Our starting design is a nanobody of 120 residues, which sits with its CDR3 loop and neighbouring framework against a helix near the N-terminus of the target, phosphoribosylpyrophosphate synthetase from Thalassospira.

The target sequence, possibly just one domain of the protein, is: MNLSELQEIATLKGFTHHFSAAGNHVTCDGKEVSYSANDLTIIDSRSVDSGTDPGDDATLYMIEACDGTRGTLIVPSSFYTEHEKAELIDHLRSQQRESKSGNP

The nanobody starts as: EVQLVESGGGLVQPGGSLTLSCAASGSSARFKYWAWYRQAPGKKRELVAEITEGGSTKYMDSVKGRFTISRDNAKNSVYLQMNSLRAEDTAVYYCAALTKDYYGELGMHWGQGTLVTVSS

The predicted pose of the binder on its target:
Amino acid sequence: MNLSELQEIATLKGFTHHFSAAGNHVTCDGKEVSYSANDLTIIDSRSVDSGTDPGDDATLYMIEACDGTRGTLIVPSSFYTEHEKAELIDHLRSQQRESKSGNP
Amino acid sequence: EVQLVESGGGLVQPGGSLTLSCAASGSSARFKYWAWYRQAPGKKRELVAEITEGGSTKYMDSVKGRFTISRDNAKNSVYLQMNSLRAEDTAVYYCAALTKDYYGELGMHWGQGTLVTVSS
Repeated sequence: MNLSELQEIATLKGFTHHFSAAGNHVTCDGKEVSYSANDLTIIDSRSVDSGTDPGDDATLYMIEACDGTRGTLIVPSSFYTEHEKAELIDHLRSQQRESKSGNP
Repeated sequence: EVQLVESGGGLVQPGGSLTLSCAASGSSARFKYWAWYRQAPGKKRELVAEITEGGSTKYMDSVKGRFTISRDNAKNSVYLQMNSLRAEDTAVYYCAALTKDYYGELGMHWGQGTLVTVSS
């Protein structure tokens, strides 16, 4: 399943906003308001297998913010070459282990 | 123009079972993904179960171990086996699907719903 297909599934599930990593924080749909990792919860995630080199792999995270906003964050493997982004994603994933059961 | 039609809803006692069916008509598209949603009066629609083209499944926590989603590719159909039904399972159940046509265009489709009432 590719990113386009996963994005449509996320939309069906109500994750219609688009989150982006900006250094150590997260923005949404180009809004001025930013989120810290503590403001966000991973609800679900899906891996993308492009059938190419592992460096082209990505994960689509379905995220709910503390204000109730639901959106997607696409994390390509290249994020982990950037220290601040790697720490941001690690922080988000550590919160997933503390949050609700039922999703990997 | 894919059309999804649910069936199998009805009135059932707590602890009972029902099988919901959803059949697609009017298309030769590939079905990449199927889901069952439900909506109780005054509540938001919620995802109950999902199944991918590859057969991977996921369930909401409250239905794990009681509900089973399955598909039949030859019939372009998805099913929801519901066992050990409870009053909180009372809702209108909706079938949803993601399709991909010959041109690679994605389509999202919803059924009209089938009512399940669990009454003691």

Every structure here is predicted, and every verdict on binding comes from scoring those models rather than from measurement.

On the target's helix, Leu12 is surrounded by the binder's Tyr33, Tyr37, Ala96, Met108 and Trp110. Binder residues Leu98 and Leu106 lie along the same helix, while Lys32 and Lys100 form salt bridges to the target's Glu5. Over in CDR2, the binder's Glu50 pairs with target Lys13 and Arg46, and its Lys58 with target Asp44. Each candidate is built from the best design so far, which we call the parent, and is compared with it.

We begin with Ala29Ser, in CDR1, where the alanine has no consistent contact with the target. The candidate is inferior by the score, and the model cannot place it with confidence. The contacts offer no explanation.

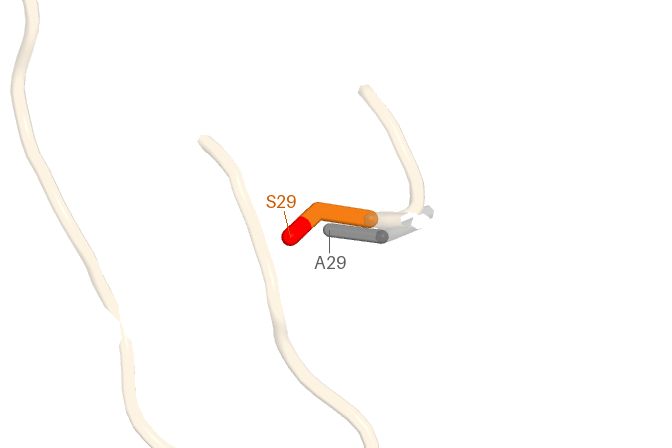
Ala29Ser, with no target residue near enough to draw; close-ups show the old side chain in gray, the new one in orange and any target residues in blue. The close-ups each come from a single predicted structure, whose polar contacts are dashed; the text goes by what most predictions agree on, which may be fewer bonds.

Leu98Gly/Met108Phe alters CDR3, where the leucine rests on target Glu5, Glu8 and Ile9 and the methionine on Leu12. The result is a predicted loss, with no reliable docking. Glycine removes a packing side chain and phenylalanine adds a rigid ring, so either might spoil the fit against the helix.

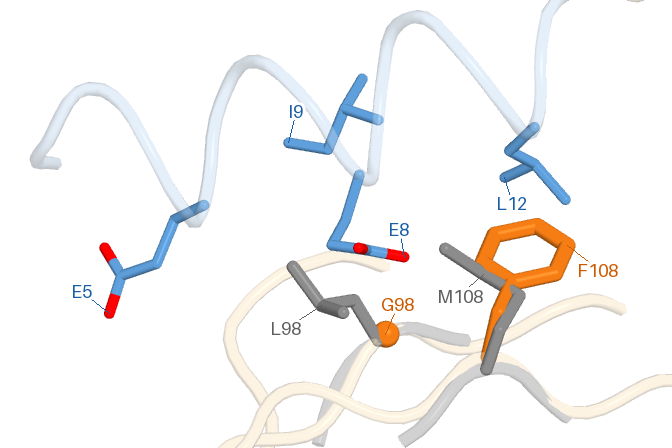
Leu98Gly/Met108Phe overlaid on the parent's pose, with target Glu5, Glu8, Ile9 and Leu12.

Tyr33Leu replaces a CDR1 ring that covers the target's Ile9 and Leu12. This swap is predicted to weaken binding, and the pose becomes uncertain. Leucine is hydrophobic too, so the site may need the breadth and flatness of an aromatic ring.

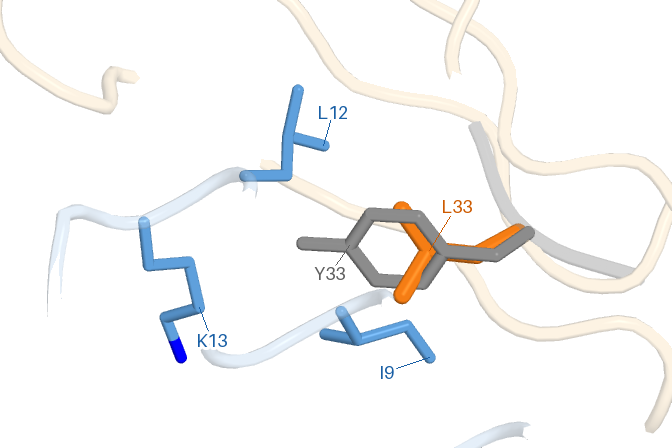
Tyr33Leu overlaid on the parent's pose, with target Ile9, Leu12 and Lys13.

In Ala96Ser/Leu98Ile, the CDR3 residues being replaced are an alanine touching target Leu12 and the leucine over Glu5, Glu8 and Ile9. The modelled interface deteriorates, leaving no trustworthy contacts to inspect. A hydroxyl beside a hydrophobic residue could be costly, but we cannot separate that from the altered branching at position 98.

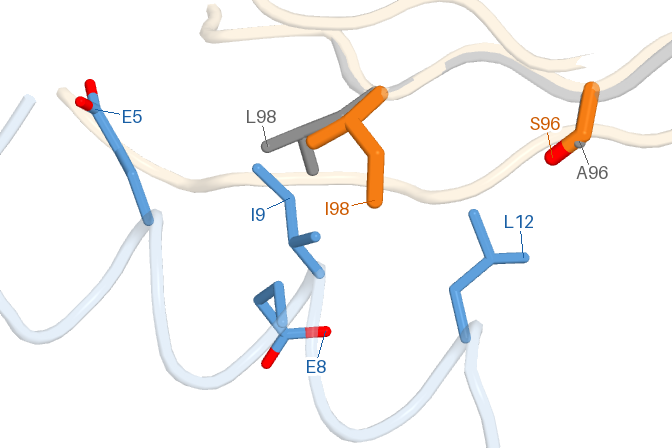
Ala96Ser/Leu98Ile overlaid on the parent's pose, with target Glu5, Glu8, Ile9 and Leu12.

Tyr33Pro/Tyr59Phe changes the ring over target Ile9 and Leu12, along with a CDR2 tyrosine that only grazes target Gly102. Together they are predicted to destabilize the complex, and no clear pose emerges. Proline both removes the aromatic surface and restricts the backbone, which makes it a plausible cause.

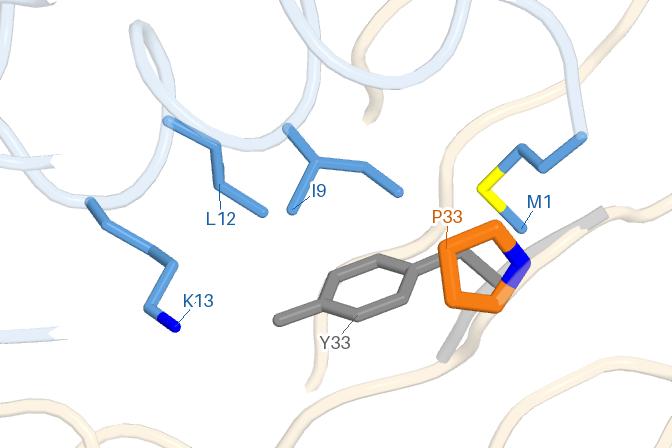
Tyr33Pro overlaid on the parent's pose, with target Met1, Ile9, Leu12 and Lys13.

Now take Leu98Asn alone, at the CDR3 position lying against target Glu5, Glu8 and Ile9. By the score it is inferior, and its placement is unresolved. Asparagine is close to leucine in size but polar, which suggests that this stretch of helix prefers a nonpolar partner.

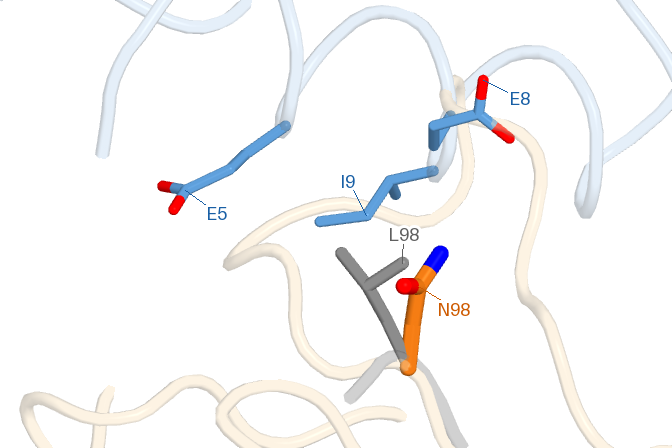
Leu98Asn overlaid on the parent's pose, with target Glu5, Glu8 and Ile9.

Ala35Arg/Lys58Pro replaces a CDR1 alanine with no persistent target contact, and the lysine that pairs with target Asp44 while sitting near the positive Arg46. We get a predicted loss and no dependable pose. Arginine may be too large for the alanine's space, or proline may distort CDR2.

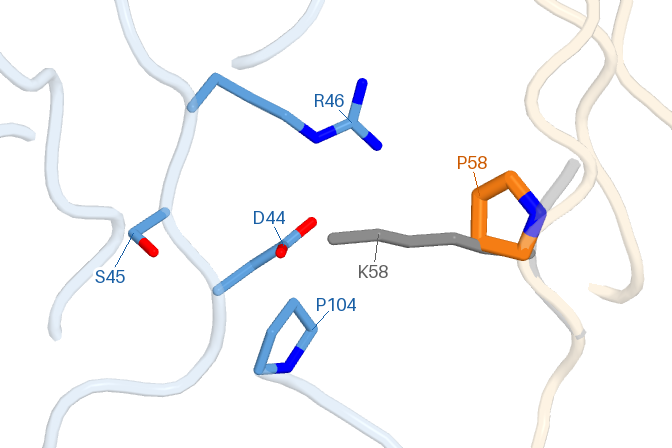
Lys58Pro overlaid on the parent's pose, with target Asp44, Ser45, Arg46 and Pro104.

Tyr59Phe now comes by itself, removing the hydroxyl from the tyrosine that brushes target Gly102. The score is essentially unchanged, so the starting design remains the parent. Phenylalanine makes no lasting target contact, and its neutrality points to Tyr33Pro as the likely trouble in the earlier pair.

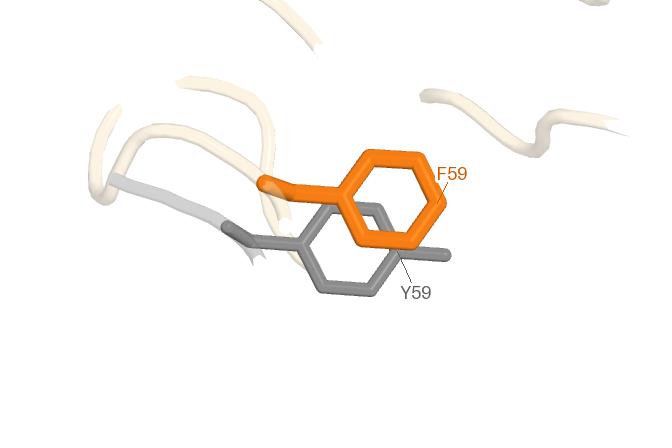
Tyr59Phe, with no target residue near enough to draw.

Met108Ile exchanges the flexible CDR3 methionine on target Leu12 for a branched side chain. The modelled interface improves greatly, and this candidate becomes the parent. Isoleucine keeps Leu12 and also meets the target's Glu8 and Thr11, spanning a turn of the helix. Its compact, less flexible shape probably fits that surface more closely. The gain comes even though binder Tyr37 loses its hydrogen bond to the Leu12 backbone and binder Leu47 leaves target Lys13, so not every starting contact needs preserving.

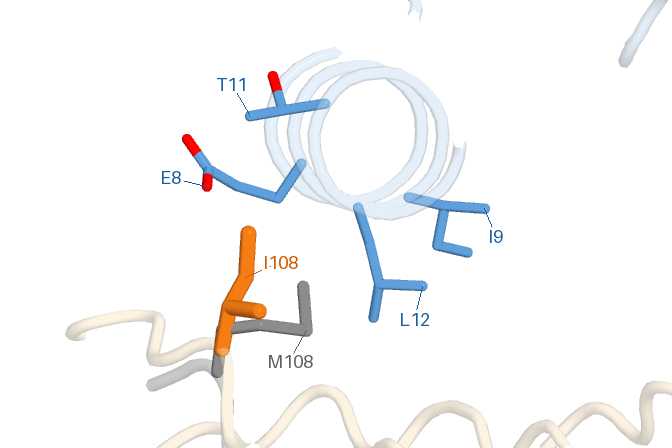
Met108Ile beside target Glu8, Ile9, Thr11 and Leu12.

With Ile108 in place, Glu50Asp shortens the CDR2 acid that bridges to target Lys13 and Arg46 and lies near the negative Asp44. The swap is predicted to weaken binding. Yet aspartate keeps those salt bridges and escapes Asp44, binder Leu47 regains Lys13, and binder Lys58 now leans on Arg46 and hydrogen-bonds to the backbone of target Ser45. These apparently helpful contacts do not explain the result.

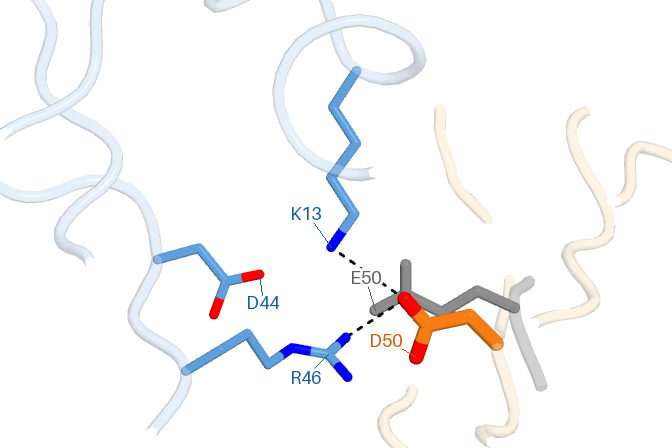
Glu50Asp beside target Lys13, Asp44 and Arg46.

Tyr33Phe takes the hydroxyl off the ring covering target Ile9 and Leu12. It scores about level with the parent and is not carried forward. Phenylalanine covers the same residues. Set beside the earlier leucine, this suggests that the ring does the work and the hydroxyl is dispensable.

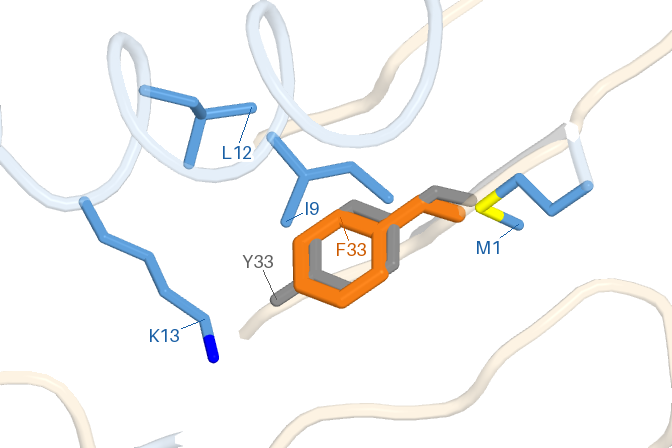
Tyr33Phe beside target Met1, Ile9, Leu12 and Lys13.

Lys32Asn/Lys58Arg changes the lysines paired with target Glu5 and Asp44, respectively. This candidate is inferior by the score. Asn32 holds Glu5 through a hydrogen bond in place of a salt bridge. Arg58 keeps Asp44 and lies against target Arg46, but its charge is now near both Arg46 and Lys13. Weaker attraction at one site or added repulsion at the other could be responsible.

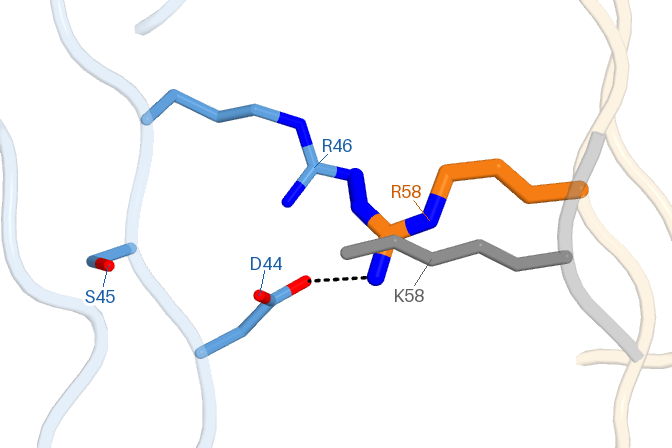
Lys58Arg beside target Asp44, Ser45 and Arg46.

Tyr33Ile/Lys100His replaces the ring on target Ile9 and Leu12 and the CDR3 lysine that reaches Glu5. The predicted loss is large, and the binder has no convincing position. That fits a need for an aromatic residue at 33, although the histidine may contribute.

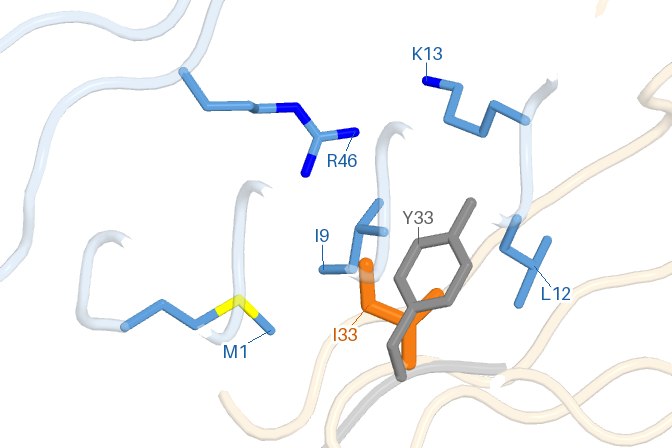
Tyr33Ile overlaid on the parent's pose, with target Met1, Ile9, Leu12, Lys13 and Arg46.

Lys100Ser puts a small polar residue in place of that same lysine, the partner of target Glu5. Predicted binding stays about the same, and we keep the parent. Serine has no regular contact with the target, so this salt bridge seems to add little, perhaps because it is exposed to solvent and binder Lys32 already engages Glu5.

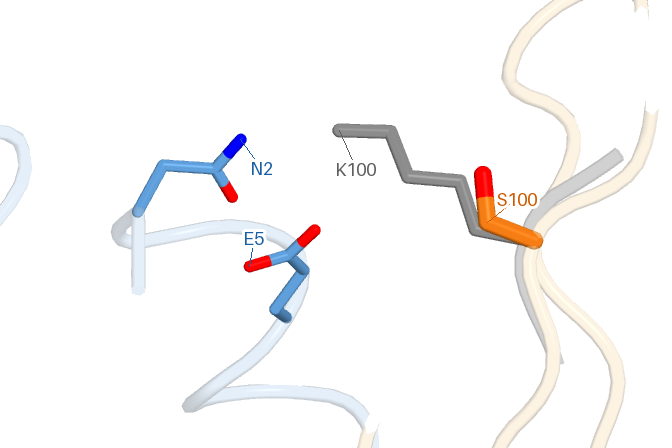
Lys100Ser beside target Asn2 and Glu5.

Glu50Trp/Leu98Arg changes the acid facing target Lys13 and Arg46, and the leucine along Glu5, Glu8 and Ile9. The modelled interface deteriorates sharply, with no credible pose. Tryptophan cannot form the salt bridges, and arginine brings a long, charged chain next to Ile9. Either or both could account for it.

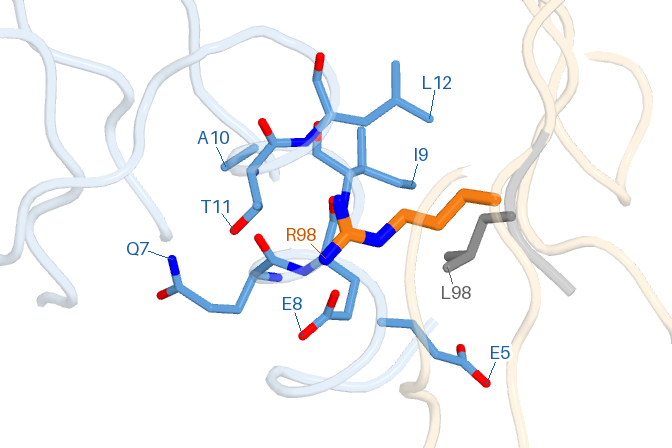
Leu98Arg overlaid on the parent's pose, with target residues including Glu5, Glu8, Ile9 and Leu12.

Ala97Lys concerns a CDR3 alanine that makes only glancing contact with target Leu12. It is predicted to destabilize the complex severely, and the docking is uncertain. Lysine may disturb the base of the loop that presents the neighbouring contact residues. A position that hardly meets the target is not necessarily free to vary.

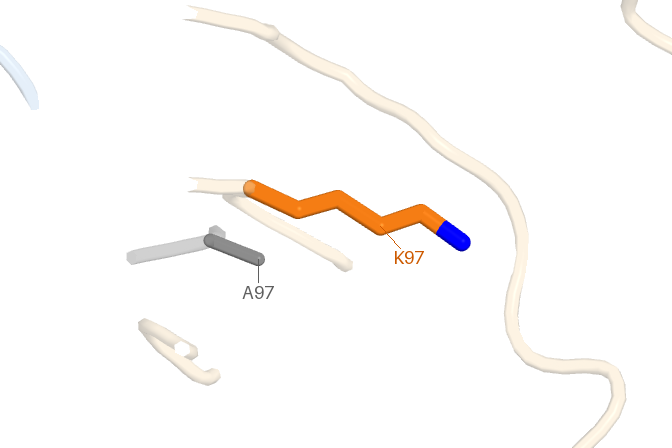
Ala97Lys, with no target residue near enough to draw.

Lys58Glu/Leu98Val reverses the charge beside target Asp44 and Arg46, and shortens the side chain on Glu5, Glu8 and Ile9. The pair is predicted to strengthen binding, and both swaps pass into the new parent. Val98 sits on Glu8, Ile9 and Leu12, while binder Lys32 adds packing against Glu5. Glu58 has no sustained target contact, so the Asp44 salt bridge and the like-charge approach to Arg46 both disappear. Better hydrophobic fit, relief of repulsion, or both may be at work, since neither swap is tested alone.

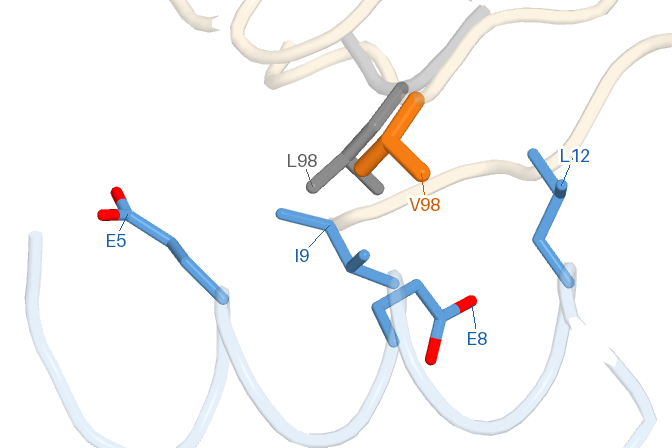
Leu98Val beside target Glu5, Glu8, Ile9 and Leu12.

Lys100Thr/Gly107His alters the CDR3 lysine bridging to target Glu5 and a glycine that skims Glu8. Here we have a predicted loss. Threonine only brushes Glu5, and histidine makes little more of Glu8 than glycine does. Since serine is tolerated at 100 in the previous parent, the loop may need glycine's flexibility at 107, though threonine is not cleared.

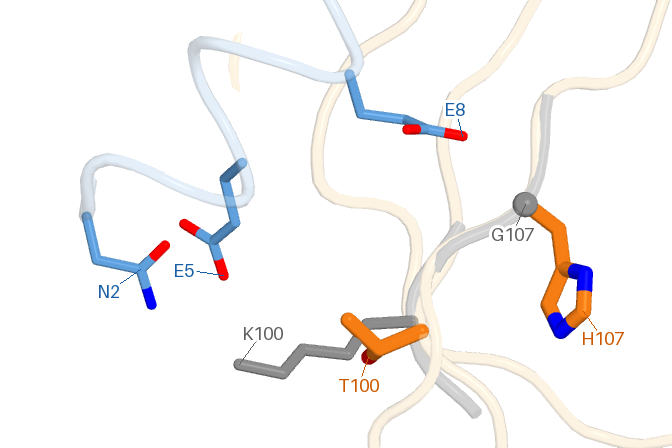
Lys100Thr/Gly107His beside target Asn2, Glu5 and Glu8.

Val98Trp/Ile108Leu replaces the valine on target Glu8, Ile9 and Leu12 and the isoleucine on Glu8, Thr11 and Leu12. The score rates it inferior to the parent. The binder adopts a different pose, with Trp98 on target Leu12, Lys13 and Pro104, and Leu108 on Pro104. The bulky tryptophan may not fit the earlier arrangement, but the change of shape at 108 could matter too.

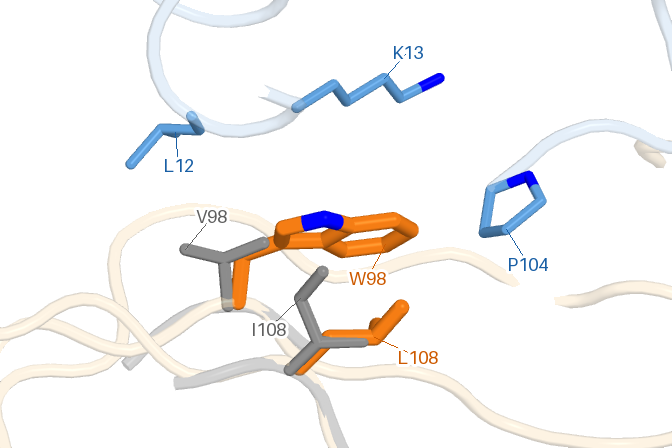
Val98Trp/Ile108Leu, with the parent overlaid on the candidate's pose and target Leu12, Lys13 and Pro104 drawn.

The best design overall is therefore Lys58Glu/Leu98Val/Met108Ile. It is far superior to the start by the score, and its interface is predicted with moderate confidence.

Its sequence is: EVQLVESGGGLVQPGGSLTLSCAASGSSARFKYWAWYRQAPGKKRELVAEITEGGSTEYMDSVKGRFTISRDNAKNSVYLQMNSLRAEDTAVYYCAAVTKDYYGELGIHWGQGTLVTVSS

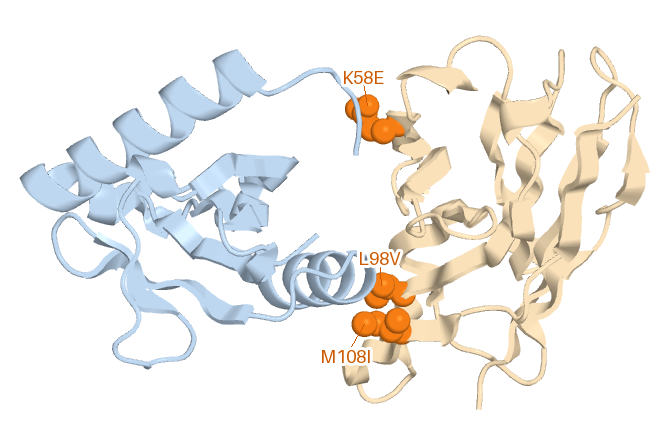
The whole final complex, with the target in pale blue, the binder in pale orange, and the changed side chains Glu58, Val98 and Ile108 as orange spheres.

So what does this target want from a binder? The predictions favor a close hydrophobic fit around its Leu12 and the adjoining Glu8, Ile9 and Thr11. On the binder, that means isoleucine at 108, the clearest single gain, a modest aliphatic residue at 98, valine in the best design, and an aromatic ring at 33, either tyrosine or phenylalanine. Tyr37, Ala96, Leu106 and Trp110 complete the surface against the helix, though their individual contributions are untested.

Around that core, the predictions favor keeping the binder's Glu50 opposite target Lys13 and Arg46, where even aspartate falls short. The best design also retains Lys32 against target Glu5, whereas the salt bridges from binder positions 58 and 100 appear expendable. The swaps to avoid are those that remove the ring at 33, make 98 polar, put a long, charged side chain at 97 or, for unclear reasons, place serine at 29. Paired swaps give weaker warnings against glycine or very bulky residues at 98, and against replacing Gly107.